The target was the BRCT domain of DNA ligase 2 from Deinococcus deserti.

Target sequence: VRGEQLAGLNFVITGSLSQPRDELKALLEAAGARVTGSVTRKTSYLIAGQDAGSKLDRARELAVPVLDEAALGTLLHQRGVQLPGVQAS

Starting antibody Fv, numbered sequentially along each chain: VH: EVQLVESGGGLVQPGGSLKLSCAASGFTFSDYSMNWVRQAPGKGLEWVARIEKPEYDYDTYYADSVKDRFTISRDDSKNTAYLQMNNLKTEDTAVYYCARLILSAGNKKSYWGQGTLVTVSS VL: QTVVTQEPSLTVSPGGTVTLTCGSSTGAIRNLISVNWVQQKPGQAPRGLIGSFFLLVSGTPARFSGSLLGGKAALTLSGVQPEDEAEYYCLLYHGNLYVFGGGTKLTVL

The predicted pose of the binder on its target:
Amino acid sequence: VRGEQLAGLNFVITGSLSQPRDELKALLEAAGARVTGSVTRKTSYLIAGQDAGSKLDRARELAVPVLDEAALGTLLHQRGVQLPGVQAS
Amino acid sequence: EVQLVESGGGLVQPGGSLKLSCAASGFTFSDYSMNWVRQAPGKGLEWVARIEKPEYDYDTYYADSVKDRFTISRDDSKNTAYLQMNNLKTEDTAVYYCARLILSAGNKKSYWGQGTLVTVSS
Amino acid sequence: QTVVTQEPSLTVSPGGTVTLTCGSSTGAIRNLISVNWVQQKPGQAPRGLIGSFFLLVSGTPARFSGSLLGGKAALTLSGVQPEDEAEYYCLLYHGNLYVFGGGTKLTVL
């Protein structure tokens, strides 16, 4: 089943996160997002974990907003992405 | 139709070496990270090692209990993951499973092999 | 070293409801954390039940659900069946490493 909560959004994921990168990618794609490997002008957000590298520099060059995990959680909540079994806060 | 088949287990003396294989079929092997998990007799599960897919540069990670003694590797042309175990200790005695642990949006499957027994005994 | 703690054993009557918990020594388990639940019946290889973000693995009965509860991961079985008697492991992801809990032996009486 594909949701539309993140339709039209493009993400790039970099650095070390609290979950394996493919699991986060799968969550975002299930909500209608695109997840790609390179930061471009079409990138909506860079999700940056620990030890983010050159992609962070590229995002700054292109004025692409950068989210840490807390900010990503806020975005998901605002877009109505429900995580099964997780209580809303 | 997905299968993971471990092989290479056996009896070995402390200080010895053994190489395990995990032959995969029924899925695109290069799309997935692979894991080794072990279970000592009568005990719980212990994660041992992970190797990433080529897209993530084959990065490897190890539990502290095996770091510097065990090496995980893969050969995507043979759809096979490996665990090279060196300087084996009696506490390494276990059934060793290979596993594909990650769910994806298009595939809600988590697969485990049948396991292969490694016995480290004098 | 991360330690993952589960109840060693629990007992439930057929048709009952039981919740298994999984706590981490590194602190409360929060949103966006990868938590997997694995079932193992005697003499069998383990099988995945619930993947990250509490997604049910294909073939997992609907009576199984995952959640966060009071800073711990939780596995709830509603309407427990005799075939649910098994050992249940949680698996956490932290710092690019996986760590299993000690397992909960669920007895259905």
């Amino acid at each position: 089943v594909r949701g539309e909560q993140l339709a039209g959004l493009n993400f790039v994921i970099t650095g070390s996160l609290s979950q394996p990168r493919d699991e986060l990618k799968a969550l975002l794609e299930a909500a209608g997002a695109r997840v790609t490997g390179s930061v471009t002008r079409k990138t909506s957000y860079l999700i940056a974990g620990q030890d983010a590298g050159s992609k962070l520099d590229r995002a700054r060059e292109l004025a692409v907003p950068v989210l840490d995990e807390a900010a990503l959680g806020t975005l998901l909540h605002q877009r109505g992405v429900q995580l099964p079994g997780v209580q809303a806060s | 139709e997905v299968q993971l088949v471990e092989s290479g287990g056996g009896l070995v003396q402390p200080g010895g070496s053994l190489k395990l294989s995990c032959a995969a079929s029924g899925f695109t092997f290069s799309d997935y990270s692979m894991n080794w998990v072990r279970q000592a007799p009568g005990k719980g599960l212990e994660w041992v090692a992970r190797i990433e897919k080529p897209e993530y540069d084959y990065d490897t990670y190890y539990a502290d209990s095996v770091k510097d003694r065990f090496t995980i590797s893969r050969d995507d042309s043979k759809n096979t993951a490996y665990l090279q175990m060196n300087n084996l200790k009696t506490e390494d005695t276990a059934v060793y499973y290979c596993a594909r642990l990650i769910l994806s949006a298009g595939n809600k499957k988590s697969y485990w092999g049948q396991g292969t027994l490694v016995t480290v005994s004098s | 070293q991360t330690v993952v703690t589960q109840e060693p054993s629990l007992t439930v009557s057929p048709g009952g409801t039981v919740t298994l918990t999984c706590g981490s020594s590194t602190g409360a388990i929060r949103n966006l954390i990868s938590v997997n639940w694995v079932q193992q019946k005697p003499g069998q290889a383990p099988r995945g039940l619930i993947g990250s973000f509490f997604l049910l693995v294909s073939g997992t009965p609907a009576r199984f659900s995952g959640s966060l509860l009071g800073g711990k991961a939780a596995l709830t079985l509603s309407g427990v069946q005799p075939e649910d008697e098994a050992e249940y492991y949680c698996l956490l992801y932290h710092g690019n490493l996986y760590v299993f809990g000690g397992g909960t032996k669920l007895t259905v009486l």

All structures and changes in binding were computed, not measured.

Step 1 made light L32H in CDR-L1, where the leucine rested against target L72. Predicted binding was essentially unchanged, and the starting design remained the reference. The histidine only grazed target S18 and Q19, and the pose shifted: light F54 left target P84 and G85, while heavy E55 gained a salt bridge to target K25. Gains and losses may have cancelled.

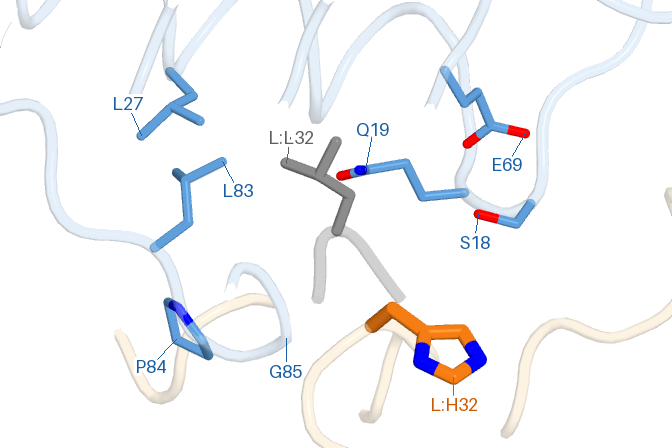
Light L32H near target S18, Q19 and L83, with the old side chain gray, the new one orange and target residues blue. In every panel, a dashed line is a polar contact in that particular model; a bond that most other predictions lack is treated as absent in the text.

Step 2 introduced heavy S104T at a CDR-H3 serine that just brushed target A26. Predicted binding improved, making this the new reference. Threonine sat against target E23 and A26, the heavy L103 backbone hydrogen-bonded to target E23, and light N31 met target L83. The added methyl group probably filled a small gap beside the target helix.

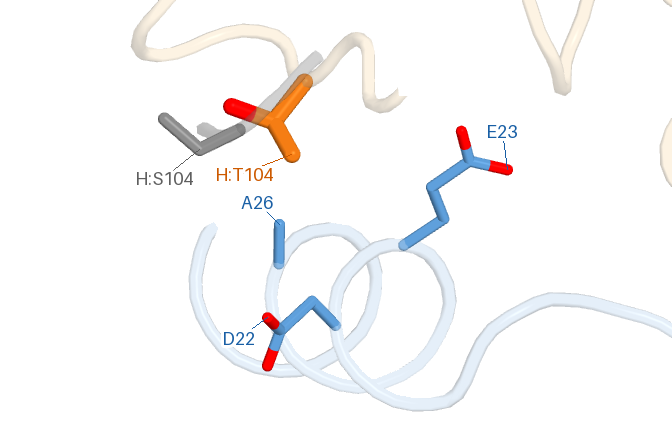
Heavy S104T beside target D22, E23 and A26.

Step 3 tested heavy Y56L in CDR-H2. The tyrosine lay against target R21 and D22 and hydrogen-bonded to the latter. The variant ranked far lower and was dropped. No reliable pose emerged, so contacts could not explain the result, though a purely nonpolar side chain may suit this charged patch poorly.

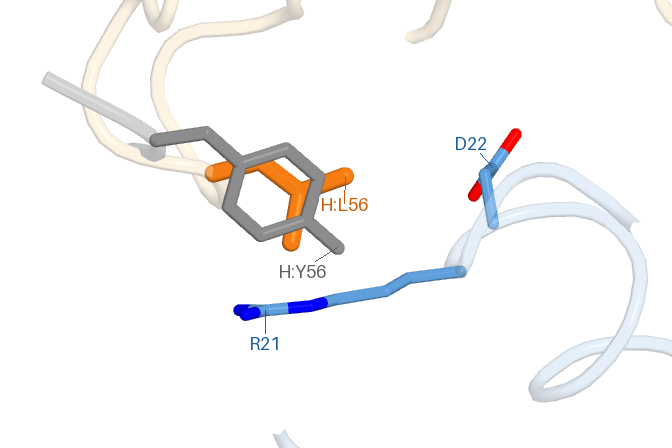
Heavy Y56L with target R21 and D22.

In step 4, light N31P replaced the CDR-L1 asparagine that touched target L83. The mutation was predicted to boost binding and joined heavy S104T in the reference. Proline settled against target V86. Its nonpolar ring plausibly suited this hydrophobic stretch of target loop, and its restricted backbone may have steadied CDR-L1.

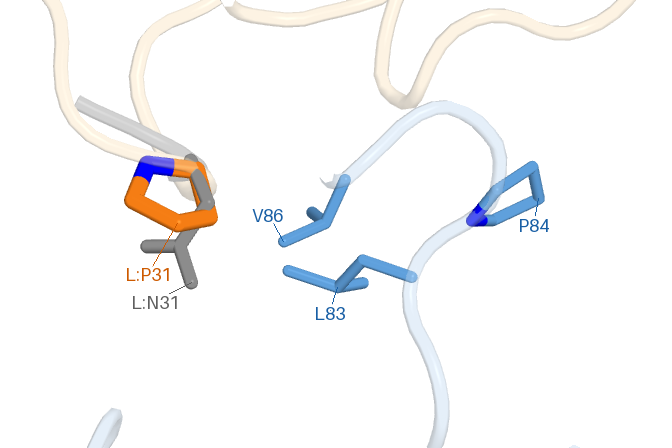
Light N31P near target L83, P84 and V86.

Step 5 made light L32I. By now the leucine nestled among target E69, L72, L76 and L83, with a backbone hydrogen bond to target Q19. Predicted binding was sharply reduced, and leucine stayed. Isoleucine lost the hydrogen bond and kept only glancing contacts. The two residues are the same size, so branching next to the backbone was the likely obstacle.

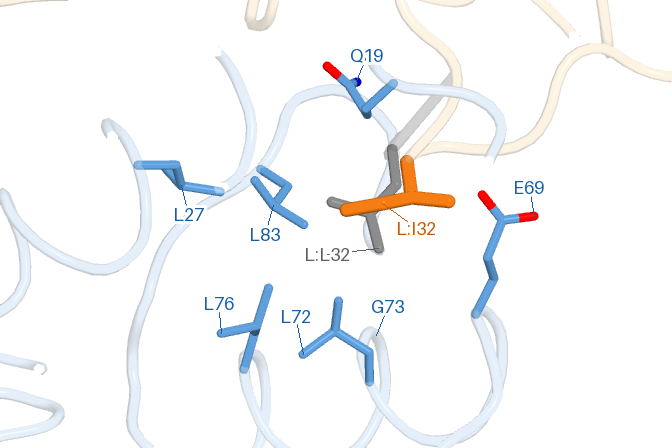
Light L32I among target Q19, E69, L72, L76 and L83.

Step 6 tried heavy T104Y, where the threonine contacted target A26. The variant underperformed the reference in silico and was set aside. Tyrosine retained that contact and hydrogen-bonded to target D22, but light F54 lost touch with target G85. Accommodating a large ring here may have disturbed the fit elsewhere.

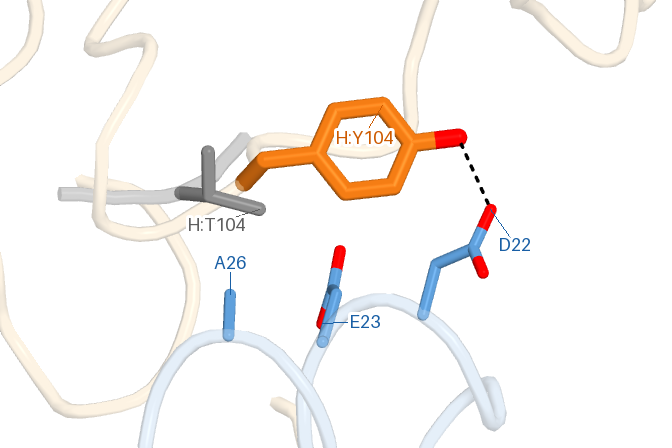
Heavy T104Y beside target D22, E23 and A26.

Step 7 made light Y93I in CDR-L3, whose tyrosine lay across target S18, Q19 and P20. The mutation was predicted to diminish binding greatly and was not kept. Isoleucine reached only target P20, and the hydrogen bond from light S34 to target E23 disappeared. A short, branched side chain apparently could not cover this loop as a flat ring did.

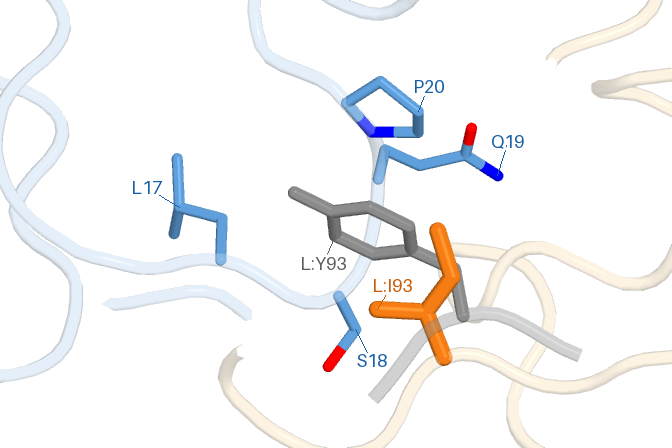
Light Y93I along target L17, S18, Q19 and P20.

In step 8, heavy I102Y changed a CDR-H3 isoleucine that leaned on target P20 and E23. It ranked lower, leaving the reference as it was. Tyrosine touched target D22 and E23 but not P20, and the heavy L103 backbone lost its hydrogen bond to target E23. The ring was probably too bulky for the isoleucine's place.

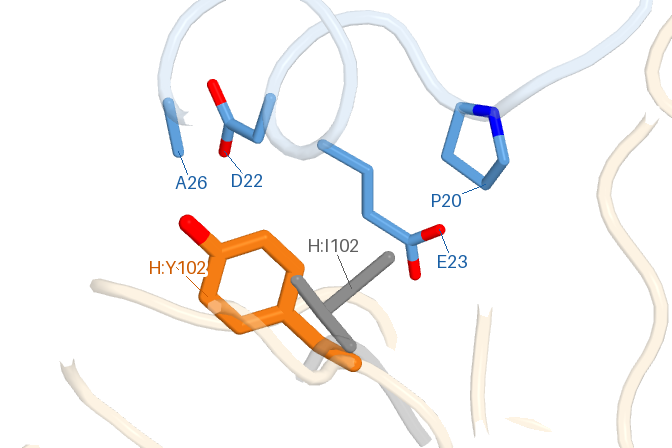
Heavy I102Y near target P20, D22, E23 and A26.

Step 9 tested light L32W at the leucine seated against target E69, L72, L76 and L83. Predicted binding was reduced, and the mutation was discarded. Tryptophan preserved the backbone hydrogen bond to target Q19 but lay against target L72, G73, L76 and V86. Light I33 came away from target S18 and light F53 from target E23, suggesting that the larger ring displaced its neighbours.

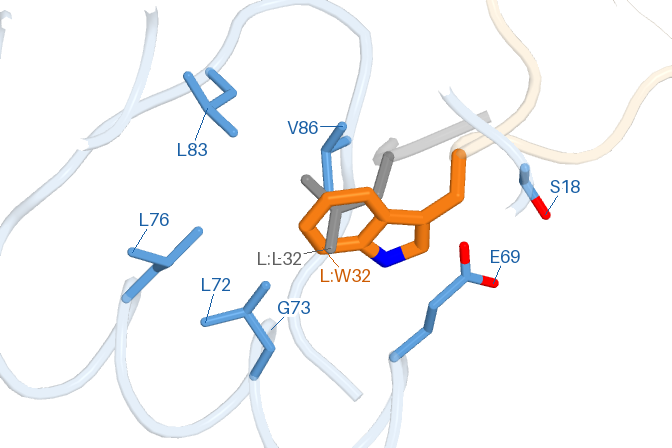
Light L32W among target L72, G73, L76, L83 and V86.

Step 10, light Y93F, removed the hydroxyl from the ring covering target S18, Q19 and P20. The variant ranked about level with the reference, which kept its tyrosine. Phenylalanine covered the same residues, implying that the ring did the work and the hydroxyl added little.

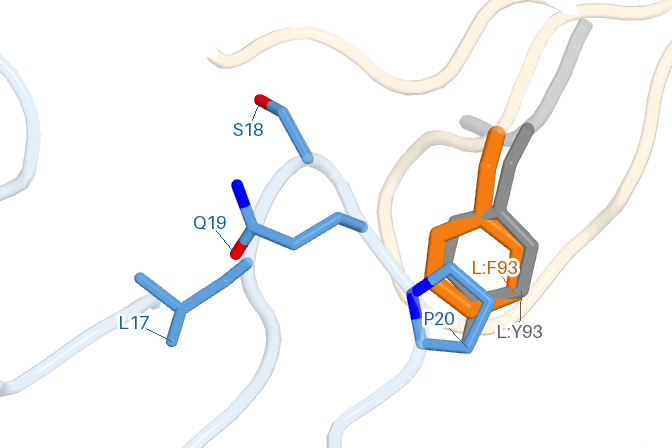
Light Y93F along target S18, Q19 and P20.

Step 11 combined heavy L103R + light Y93W. The leucine's backbone hydrogen-bonded to target E23, and the tyrosine spanned target S18 to P20. The pair underperformed in silico and was dropped. Tryptophan kept the tyrosine's contacts, whereas arginine found no lasting partner. Target D22 traded its bonds with heavy K53 and Y56 for ones with heavy S33 and R50, and heavy I102 left target P20. This rearrangement may have been costly, but neither mutation could be singled out.

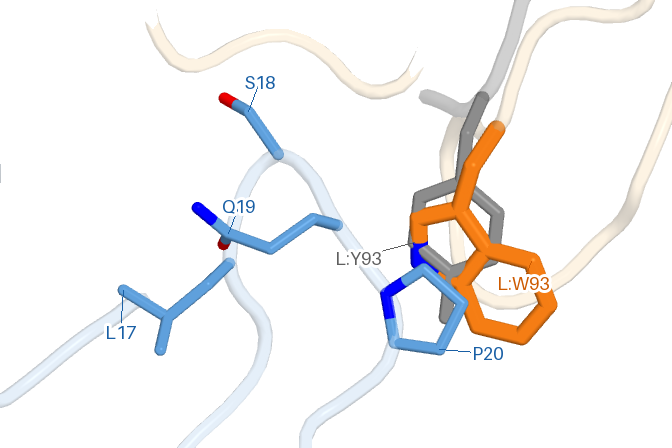
Light Y93W along target S18, Q19 and P20.

Step 12 paired heavy I102H + light R30A. The isoleucine contacted target P20 and E23, while the CDR-L1 arginine had no persistent contact. Together they were predicted to diminish binding, and neither was retained. Histidine moved from target P20 to D22, alanine stayed clear of the target, and light S34 lost its hydrogen bond to target E23. The resemblance to heavy I102Y suggested that a ring fits poorly here, although an effect of light R30A could not be excluded.

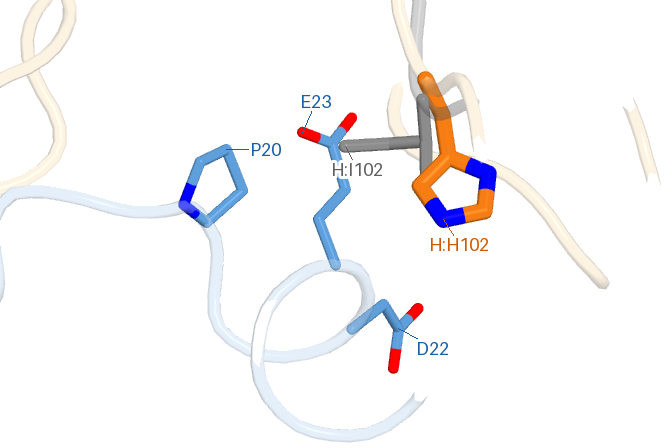
Heavy I102H near target P20, D22 and E23.

Step 13 made light P31F + light S34N. The proline touched target V86; the serine lay against target Q19 and hydrogen-bonded to target E23 and, backbone to backbone, S18. The variant ranked lower and was not adopted. Phenylalanine reached target L76 and L83, while light L32 lost target L76. Asparagine kept the backbone bond but hydrogen-bonded to target Q19 instead of E23. Either competition with light L32 or the exchanged hydrogen bond could have been responsible.

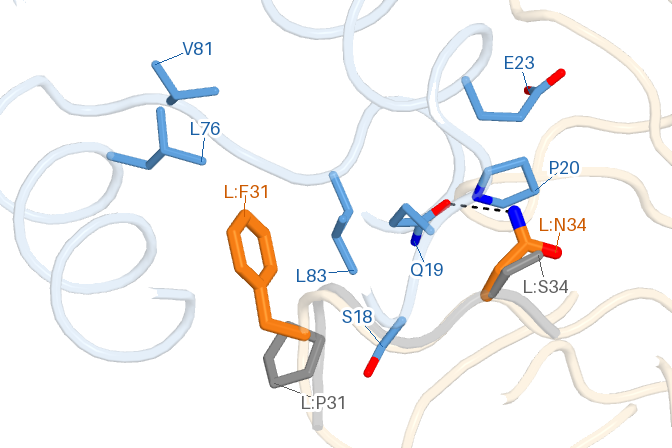
Light P31F + light S34N with target S18, Q19, P20, E23, L76 and L83.

Step 14 combined heavy L103V + light I33N. The leucine made a backbone hydrogen bond to target E23, and the CDR-L1 isoleucine rested on target S18. The pair outperformed the reference in silico, and both mutations were carried forward. Valine only skimmed target E23, as asparagine did target S18, so the contacts did not explain the gain. An effect on loop shape was possible, but neither mutation was tested alone.

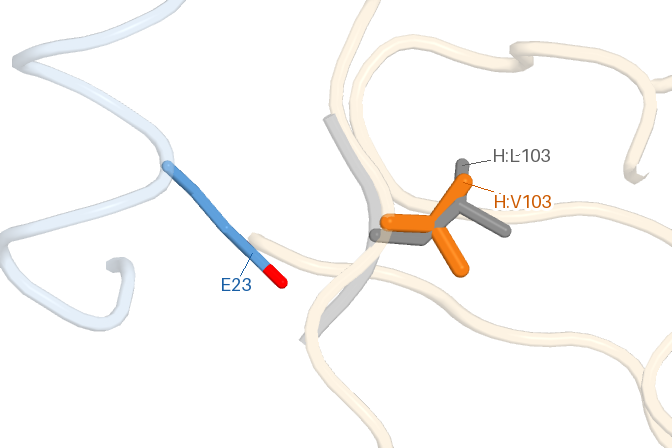
Heavy L103V beside target E23.

Step 15 tried heavy Y56D at the tyrosine that touched target R21 and hydrogen-bonded to target D22. Predicted binding hardly changed, and the reference stood. The aspartate lost those interactions and, along with heavy E52, sat near the like charge of target D22. The contacts did not show why this was tolerated; a polar group may simply remain comfortably solvated here.

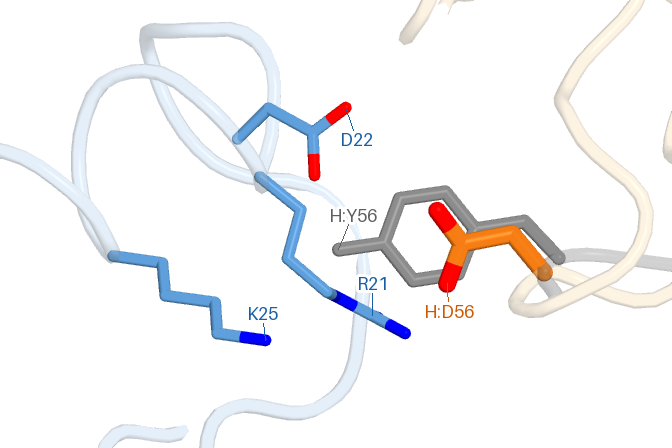
Heavy Y56D near target R21, D22 and K25.

In step 16, heavy I102V shortened the side chain lying against target P20 and E23. The variant performed about as well as the reference in silico, and isoleucine was retained. Valine held target P20 and let go of E23. Both rings tried here had done the opposite and ranked lower, so the nonpolar contact with the proline seemed the more important one.

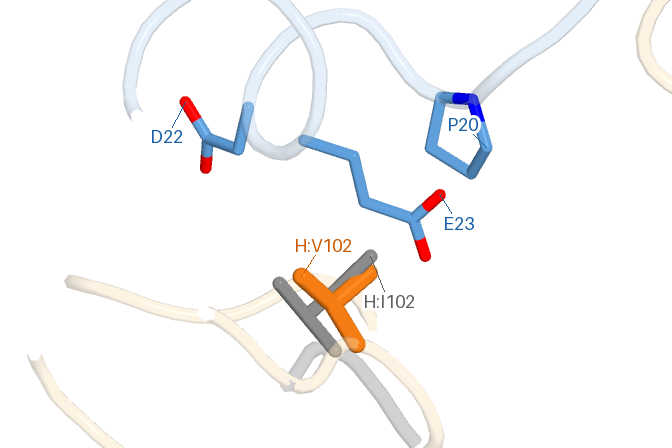
Heavy I102V near target P20, D22 and E23.

Step 17 made heavy Y56Q, again replacing the tyrosine against target R21 and D22. Predicted binding was about the same, so the reference was kept. Glutamine made only faint contact with either residue. With aspartate and glutamine tolerated, and leucine heavily penalized on an earlier reference, polarity appeared to matter more here than the ring.

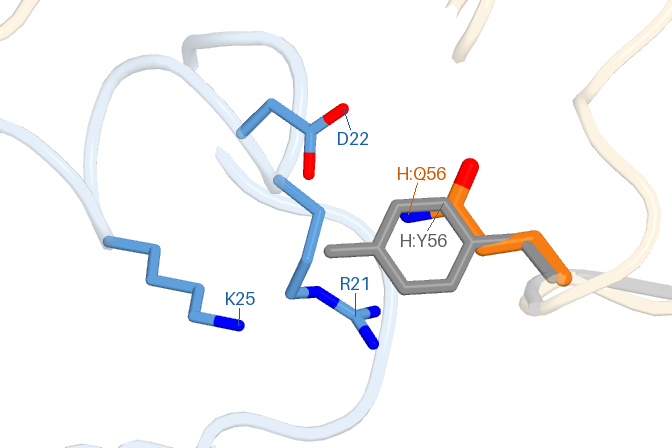
Heavy Y56Q near target R21, D22 and K25.

Step 18 tested heavy K108R + light L32W. The CDR-H3 lysine had no stable target contact, while the leucine touched target L72, L76 and L83 and bonded through its backbone to target Q19. Predicted binding was reduced, and both mutations were rejected. Arginine also stayed off the target. Tryptophan kept the backbone bond but left the target leucines for E69 and A70. Having ranked lower alone in step 9, light L32W was the likelier cause.

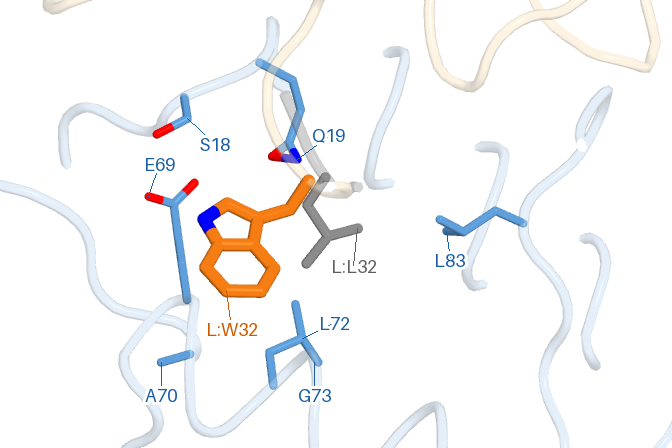
Light L32W among target Q19, E69, A70, L72 and L83.

The best design overall was the reference from step 14, carrying heavy L103V + heavy S104T + light N31P + light I33N. It ranked far higher than the start, and its interface was predicted with confidence.

Final sequence: VH: EVQLVESGGGLVQPGGSLKLSCAASGFTFSDYSMNWVRQAPGKGLEWVARIEKPEYDYDTYYADSVKDRFTISRDDSKNTAYLQMNNLKTEDTAVYYCARLIVTAGNKKSYWGQGTLVTVSS VL: QTVVTQEPSLTVSPGGTVTLTCGSSTGAIRPLNSVNWVQQKPGQAPRGLIGSFFLLVSGTPARFSGSLLGGKAALTLSGVQPEDEAEYYCLLYHGNLYVFGGGTKLTVL

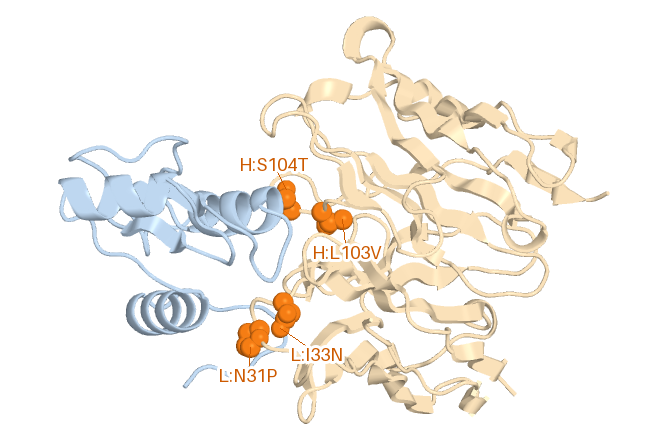
The final complex, with the target pale blue, the binder pale orange and side chains that differ from the start as orange spheres.

The predictions favored a binder that covered the target's S18 to P20 loop, the adjoining helix and the nearby hydrophobic patch. Light 93 called for an aromatic ring over that loop, with tyrosine and phenylalanine about equal. Leucine suited light 32, reaching target L72, L76 and L83, with proline at light 31 against target L83 and V86. Serines at light 34 and 52 hydrogen-bonded to target E23, while light F53 met target E23 and L27 and light F54 met target P84 and G85, though none of these was varied alone.

On the heavy chain, the predictions favored compact, branched residues: isoleucine or valine at 102 against target P20, and threonine at 104 against target A26. Valine at heavy 103 and asparagine at light 33 were supported only as a pair. Heavy 56 accepted tyrosine, aspartate or glutamine, beside modelled salt bridges from heavy K53 to target D22 and heavy E55 to target K25. The largest predicted losses came from leucine at heavy 56 and isoleucine at light 32 or 93. Rings at heavy 102 or 104 and tryptophan at light 32 were also disfavored, even though they made new contacts.